Scientist: A tyrosine on one of the target's helices touches two helices of this 64-residue minibinder at once. The target is a DUF3828 domain-containing protein from Hymenobacter, possibly just one domain of it.

Its sequence is: MRHTLTIGVLLTALAACQGPQAEQPAAAPVVAETTAAPTAPVPAAPDPTPAADTAQARQWLITSIEDNFKEENDGKNIDPDNPRSIYTRQYIEYKLDAIQLEYGGEEEDAAFHKKWDTRYQTQYVGTGSFLFSGQDYGTVKVTRCALKTRTKDNGLLFAVTTRDLTYKVDGKGDIKVIKTPDGYKIDDVLEY

The starting binder is: RRREFYKPREEFLKEISQGPFRNPEELLRYVRGNIELLPYMTPEELKIFIRLLTRKIEKLERRQ

How do they meet?

Colleague: All the structures and binding outcomes here are computed estimates, with no measurement behind them. The tyrosine is target Y103, which touches binder L13, K14, S17 and Q18 in helix 1, and I48 and L52 in helix 3. Elsewhere, basic binder residues pair with target acids. Each trial modifies the parent, meaning the best design so far.

Scientist: The first trial is R1→M, in the binder's opening loop, where R1 has no lasting target contact. What happens?

Colleague: Predicted binding is much weaker, and the variant has no reliable placement on the target. Losing a positive charge near target D136 might matter, but the contacts don't explain it.

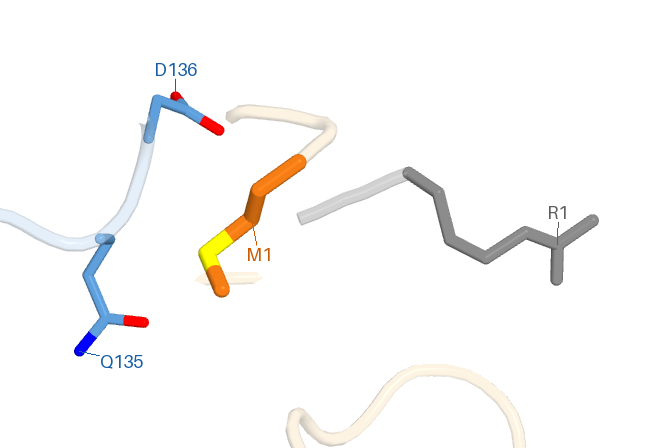
Binder R1→M is shown with target Q135 and D136, the old side chain in gray, the new one in orange and the target's residues in blue. In every panel, a dashed line is a polar contact in that particular model; the description keeps to bonds found in a majority of the models.

Scientist: What about L28→H in binder helix 2? That leucine makes no consistent contact with the target.

Colleague: The variant is predicted to bind far more weakly, with no dependable pose. A polar ring may disturb packing that leucine supports, though that is a guess.

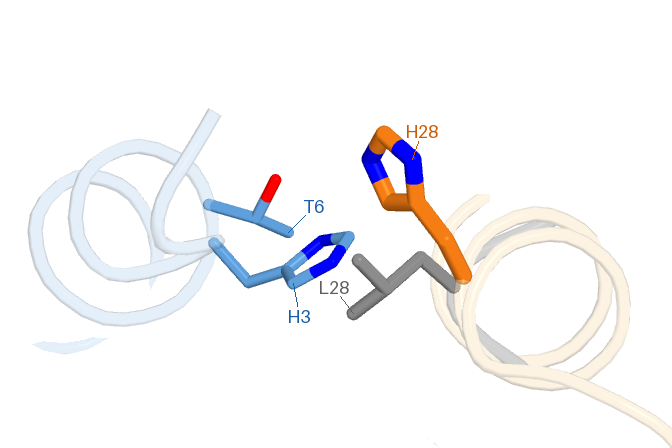
Binder L28→H is shown with target H3 and T6.

Scientist: Binder R2 forms a salt bridge with target D74, and both hydrogen-bonds to and rests against target Y137. How does R2→Y fare?

Colleague: Its predicted binding is much weaker, and no clear arrangement emerges. Tyrosine has no positive charge, so the lost pairing with D74 is a likely cause.

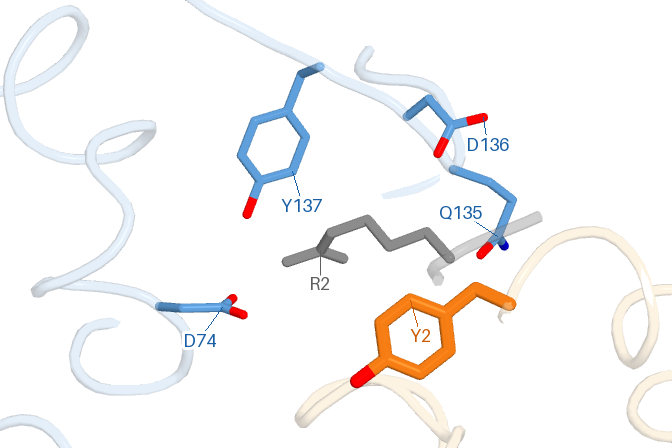
Binder R2→Y is shown with target D74, Q135, D136 and Y137.

Scientist: In helix 3, binder I48 nestles among target L96, I99, Q100 and Y103. What does I48→F do?

Colleague: It makes predicted binding far weaker and leaves the pose uncertain. Both side chains are hydrophobic, so the rigid, larger ring probably doesn't fit the space.

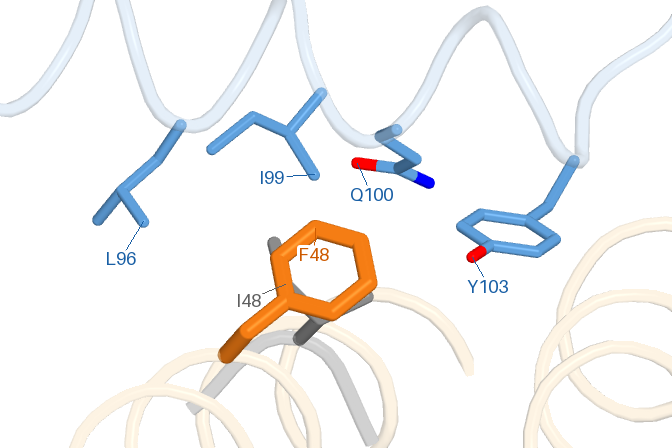
Binder I48→F is shown among target L96, I99, Q100 and Y103.

Scientist: Further along that helix, binder R55 only grazes target Q100. And with R55→A?

Colleague: The design is predicted to bind more tightly, and it becomes the parent. A55 has no persistent target contact. Alanine may stabilize the helix or ease repulsion among the binder's nearby positive charges.

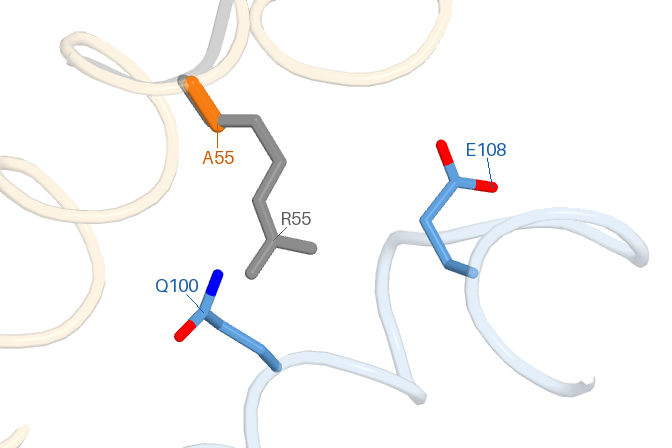
Binder R55→A is shown with target Q100 and E108.

Scientist: Back at binder I48, lying against target L96, I99, Q100 and Y103, what comes of I48→V?

Colleague: Predicted binding is about the same, so the parent keeps isoleucine. Valine touches Q100 and Y103 but no longer L96 or I99, while binder Q18 picks up target G104. The remaining packing, perhaps helped by that gain, seems to suffice.

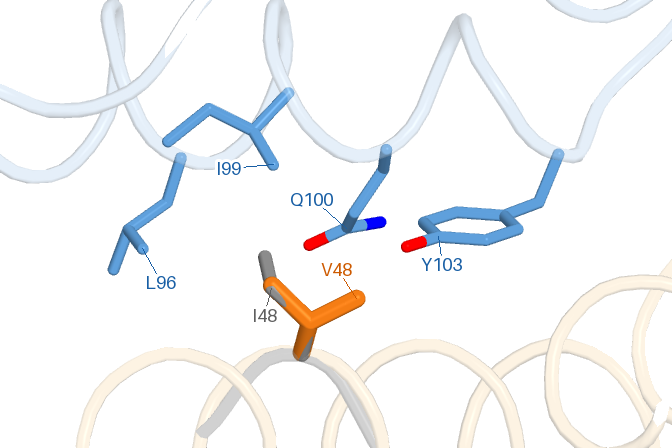
Binder I48→V is shown among target L96, I99, Q100 and Y103.

Scientist: Binder Y40, in helix 2, has no regular partner on the target. What follows from Y40→P?

Colleague: Much weaker predicted binding, without a trustworthy pose. Proline lacks the backbone hydrogen used in helical bonding, so it may distort the binder's own fold.

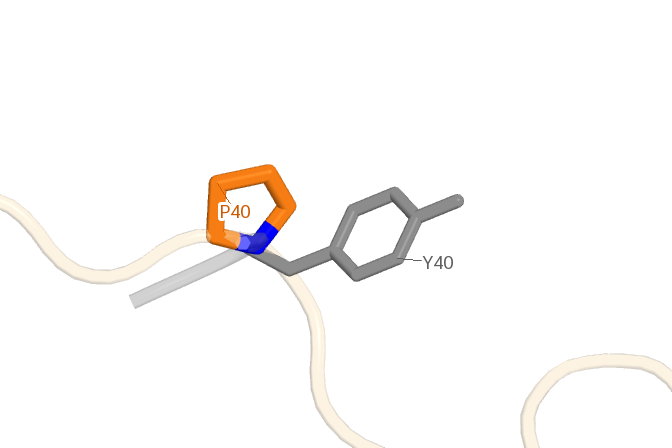
Binder Y40→P is shown, with no target residue close enough to draw.

Scientist: K7→E reverses a charge in binder helix 1, where the lysine has no stable target contact. What is the result?

Colleague: Predicted binding is essentially unchanged, and the replacement isn't kept. E7 doesn't engage the target either. Binder E10 gains a hydrogen bond and packing with target Y103, evidently to little net effect.

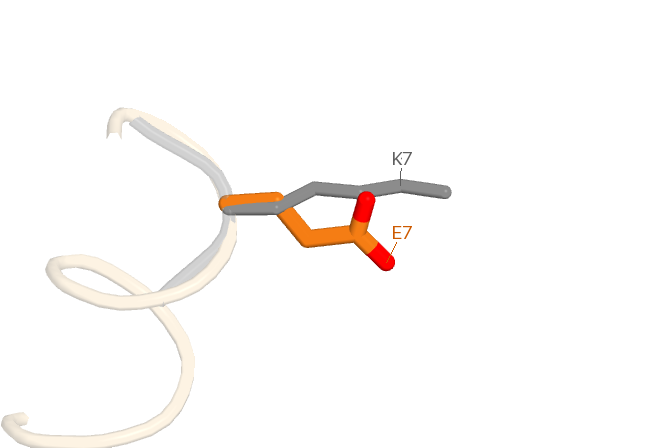
Binder K7→E is shown, with no target residue near enough to include.

Scientist: Binder L52, in helix 3, leans on target Q100 and Y103. How about L52→W?

Colleague: That variant is predicted to bind much more weakly and cannot be placed with confidence. Tryptophan's double ring probably crowds the target helix.

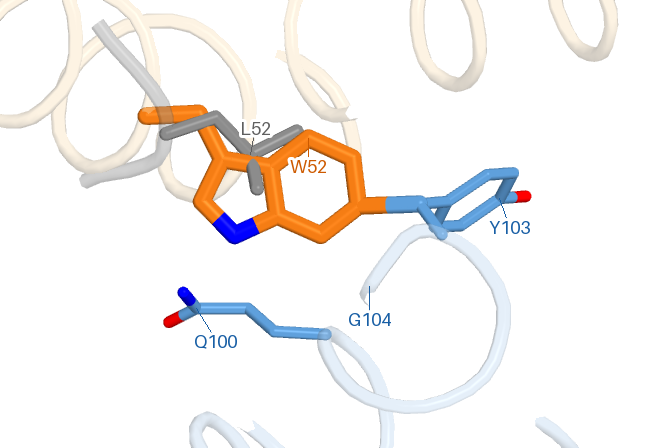
Binder L52→W is shown with target Q100, Y103 and G104.

Scientist: The next trial combines Y40→P, I48→V and I50→E. Of those binder residues, only I48 consistently touches the target, at L96, I99, Q100 and Y103. How do they do together?

Colleague: Predicted binding is far weaker, and the pose is unresolved. Proline is the main suspect, because it had this effect alone and valine did not. This trial can't separate out the glutamate's part.

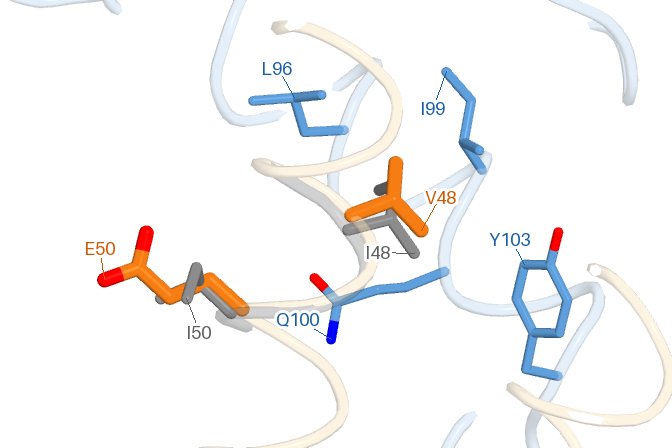
Binder I48→V and I50→E are shown with target L96, I99, Q100 and Y103.

Scientist: And L52→F, at the binder leucine that touches target Q100 and Y103?

Colleague: Here too predicted binding is much weaker, with no convincing placement. Since both aromatic replacements behave alike, this spot likely suits leucine's smaller, more adaptable shape.

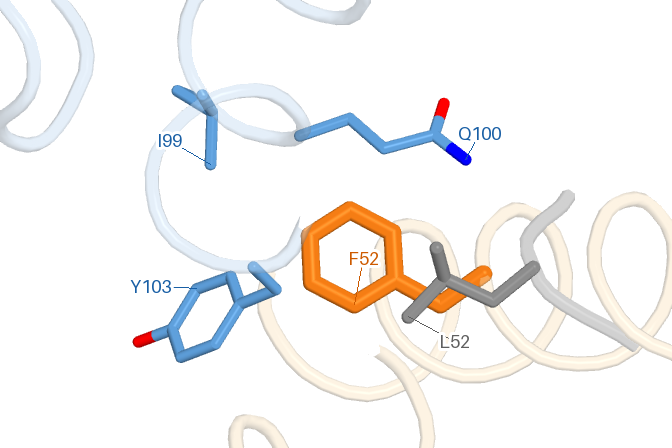
Binder L52→F is shown with target I99, Q100 and Y103.

Scientist: Binder P43, at the start of helix 3, sits against D74 and G75 in a target loop. What does P43→L bring?

Colleague: The variant is predicted to bind far more weakly. Leucine keeps only G75, while binder R2 stops packing against target D136, and binder K47 against target D79. Proline's compact ring may set the helix end at the right distance from that loop.

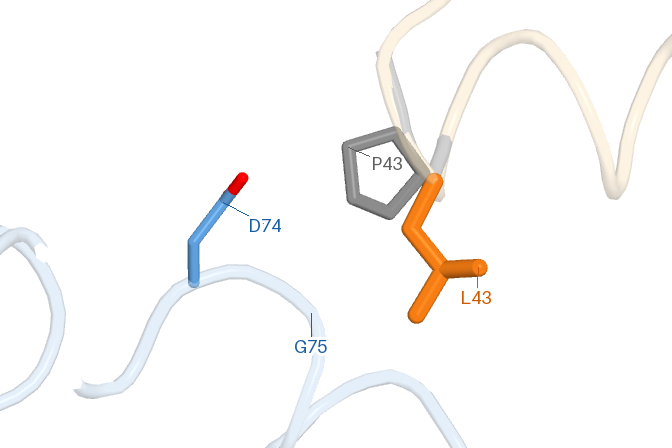
Binder P43→L is shown with target D74 and G75.

Scientist: Now take Y6→R, G33→E and M41→F together. Binder Y6, in helix 1, lies against target Q135, while G33 in helix 2 and M41 in the following loop have no lasting target contact. What is the outcome?

Colleague: Predicted binding is stronger, and all three join A55 in the new parent. R6 still rests on Q135, adds a hydrogen bond to it, and forms a salt bridge with target D136. E33 and F41 make no regular target contact.

The pose also shifts. Binder R3 gains a hydrogen bond to target Y167, and binder I50 and I57 meet target L11 and I7, respectively. Packing is lost between binder R2 and target D136, and between binder E44 and target I99. Arginine plausibly suits an amide beside an acid, but no replacement here is tested alone, so none can take the credit.

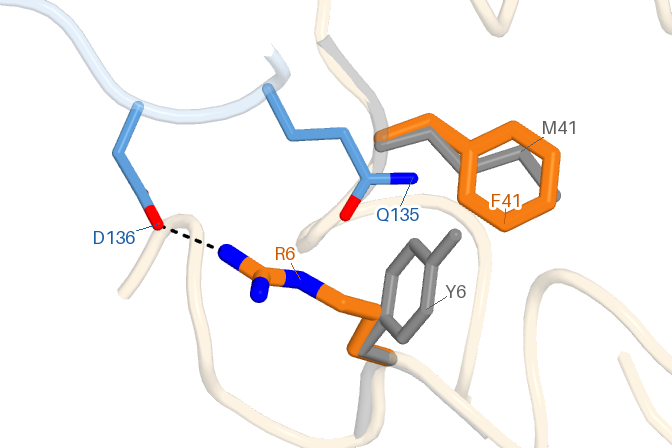
Binder Y6→R and M41→F are shown with target Q135 and D136.

Scientist: What about R6→H, L53→H and K59→E? Binder R6 engages target Q135 and D136. In helix 3, L53 just brushes target I7 and L10, and K59 forms salt bridges with target E107 and E108.

Colleague: Together they make predicted binding much weaker. H6 keeps its hold on Q135 but loses the salt bridge, and H53 and E59 have no settled target contacts. Binder R3 also loses target Y167, and binder I50 loses target L11. Giving up charge pairs at two acidic patches is a likely cause, though the individual effects are unknown.

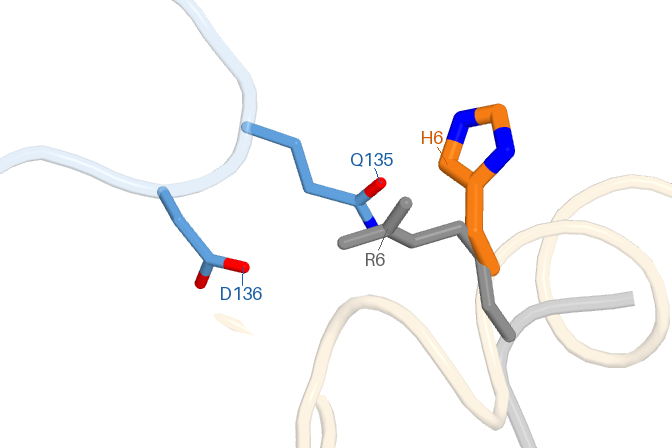
Binder R6→H is shown with target Q135 and D136.

Scientist: In this parent, binder I50 in helix 3 touches target L11. What does I50→E do by itself?

Colleague: Predicted binding hardly changes, and isoleucine stays. E50 still touches L11, perhaps through the nonpolar stem of its side chain, while binder K47 loses its packing against target I78.

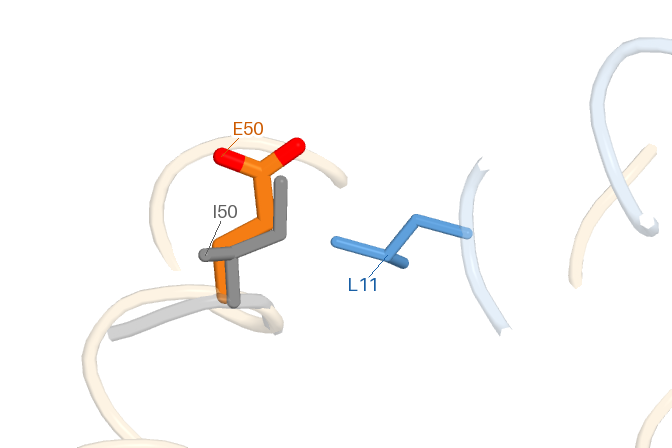
Binder I50→E is shown with target L11.

Scientist: Binder I48 now contacts target I99, Q100 and Y103. How does I48→R turn out?

Colleague: It is predicted to bind much more weakly, with no reliable pose. A long, charged side chain is probably hard to bury in this snug, largely nonpolar spot.

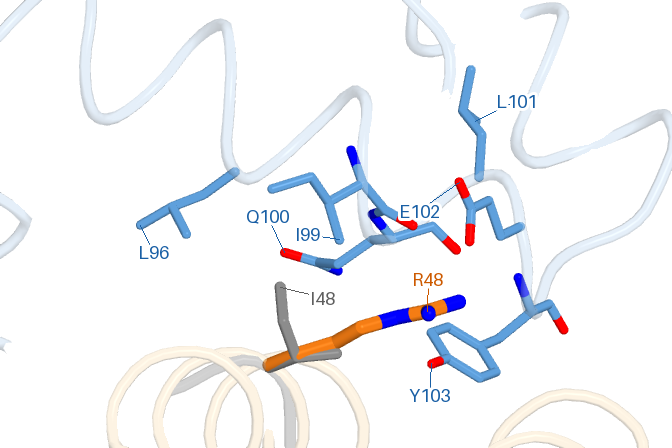
Binder I48→R is shown with target L96, I99, Q100, L101, E102 and Y103.

Scientist: Which design comes out best overall?

Colleague: The one carrying Y6→R, G33→E, M41→F and R55→A. It is predicted to bind more tightly than the start, and its interface is modelled with confidence.

Its sequence is: RRREFRKPREEFLKEISQGPFRNPEELLRYVRENIELLPYFTPEELKIFIRLLTAKIEKLERRQ

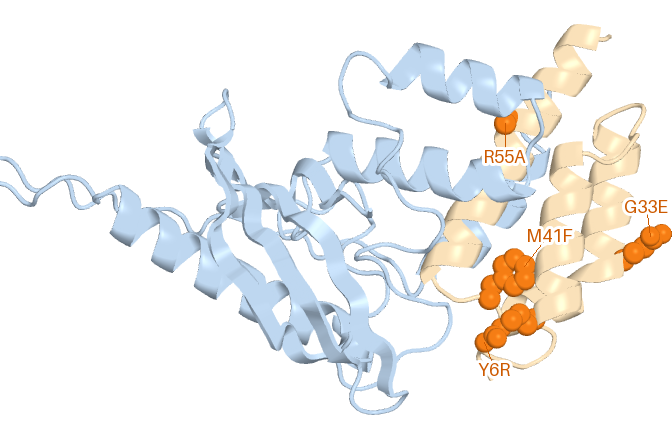
The whole final complex shows the target in pale blue and the binder in pale orange, with side chains that differ from the start as orange spheres.

Scientist: So what does this target want from a binder?

Colleague: The predictions favor moderately sized aliphatic side chains against target Q100 and Y103: isoleucine or valine at binder position 48, and leucine at 52. Binder L13 and S17 also flank that tyrosine, with S17 and Q18 hydrogen-bonding to its backbone.

Around that center, they favor positive charges facing target acids: binder R3 and R6 at D136, R51 at E93 and D97, and K59 at E107 and E108. Binder P43 suits the target loop at D74 and G75. Binder L28, L38, F49, I50 and I57 line the target's N-terminal helix, although position 50 tolerates glutamate.

The predictions argue against aromatic rings at binder positions 48 and 52, arginine at 48, leucine at 43 and proline at 40. They also favor leaving R1, R2 and L28 alone. Even a residue with no direct target contact can matter to predicted binding.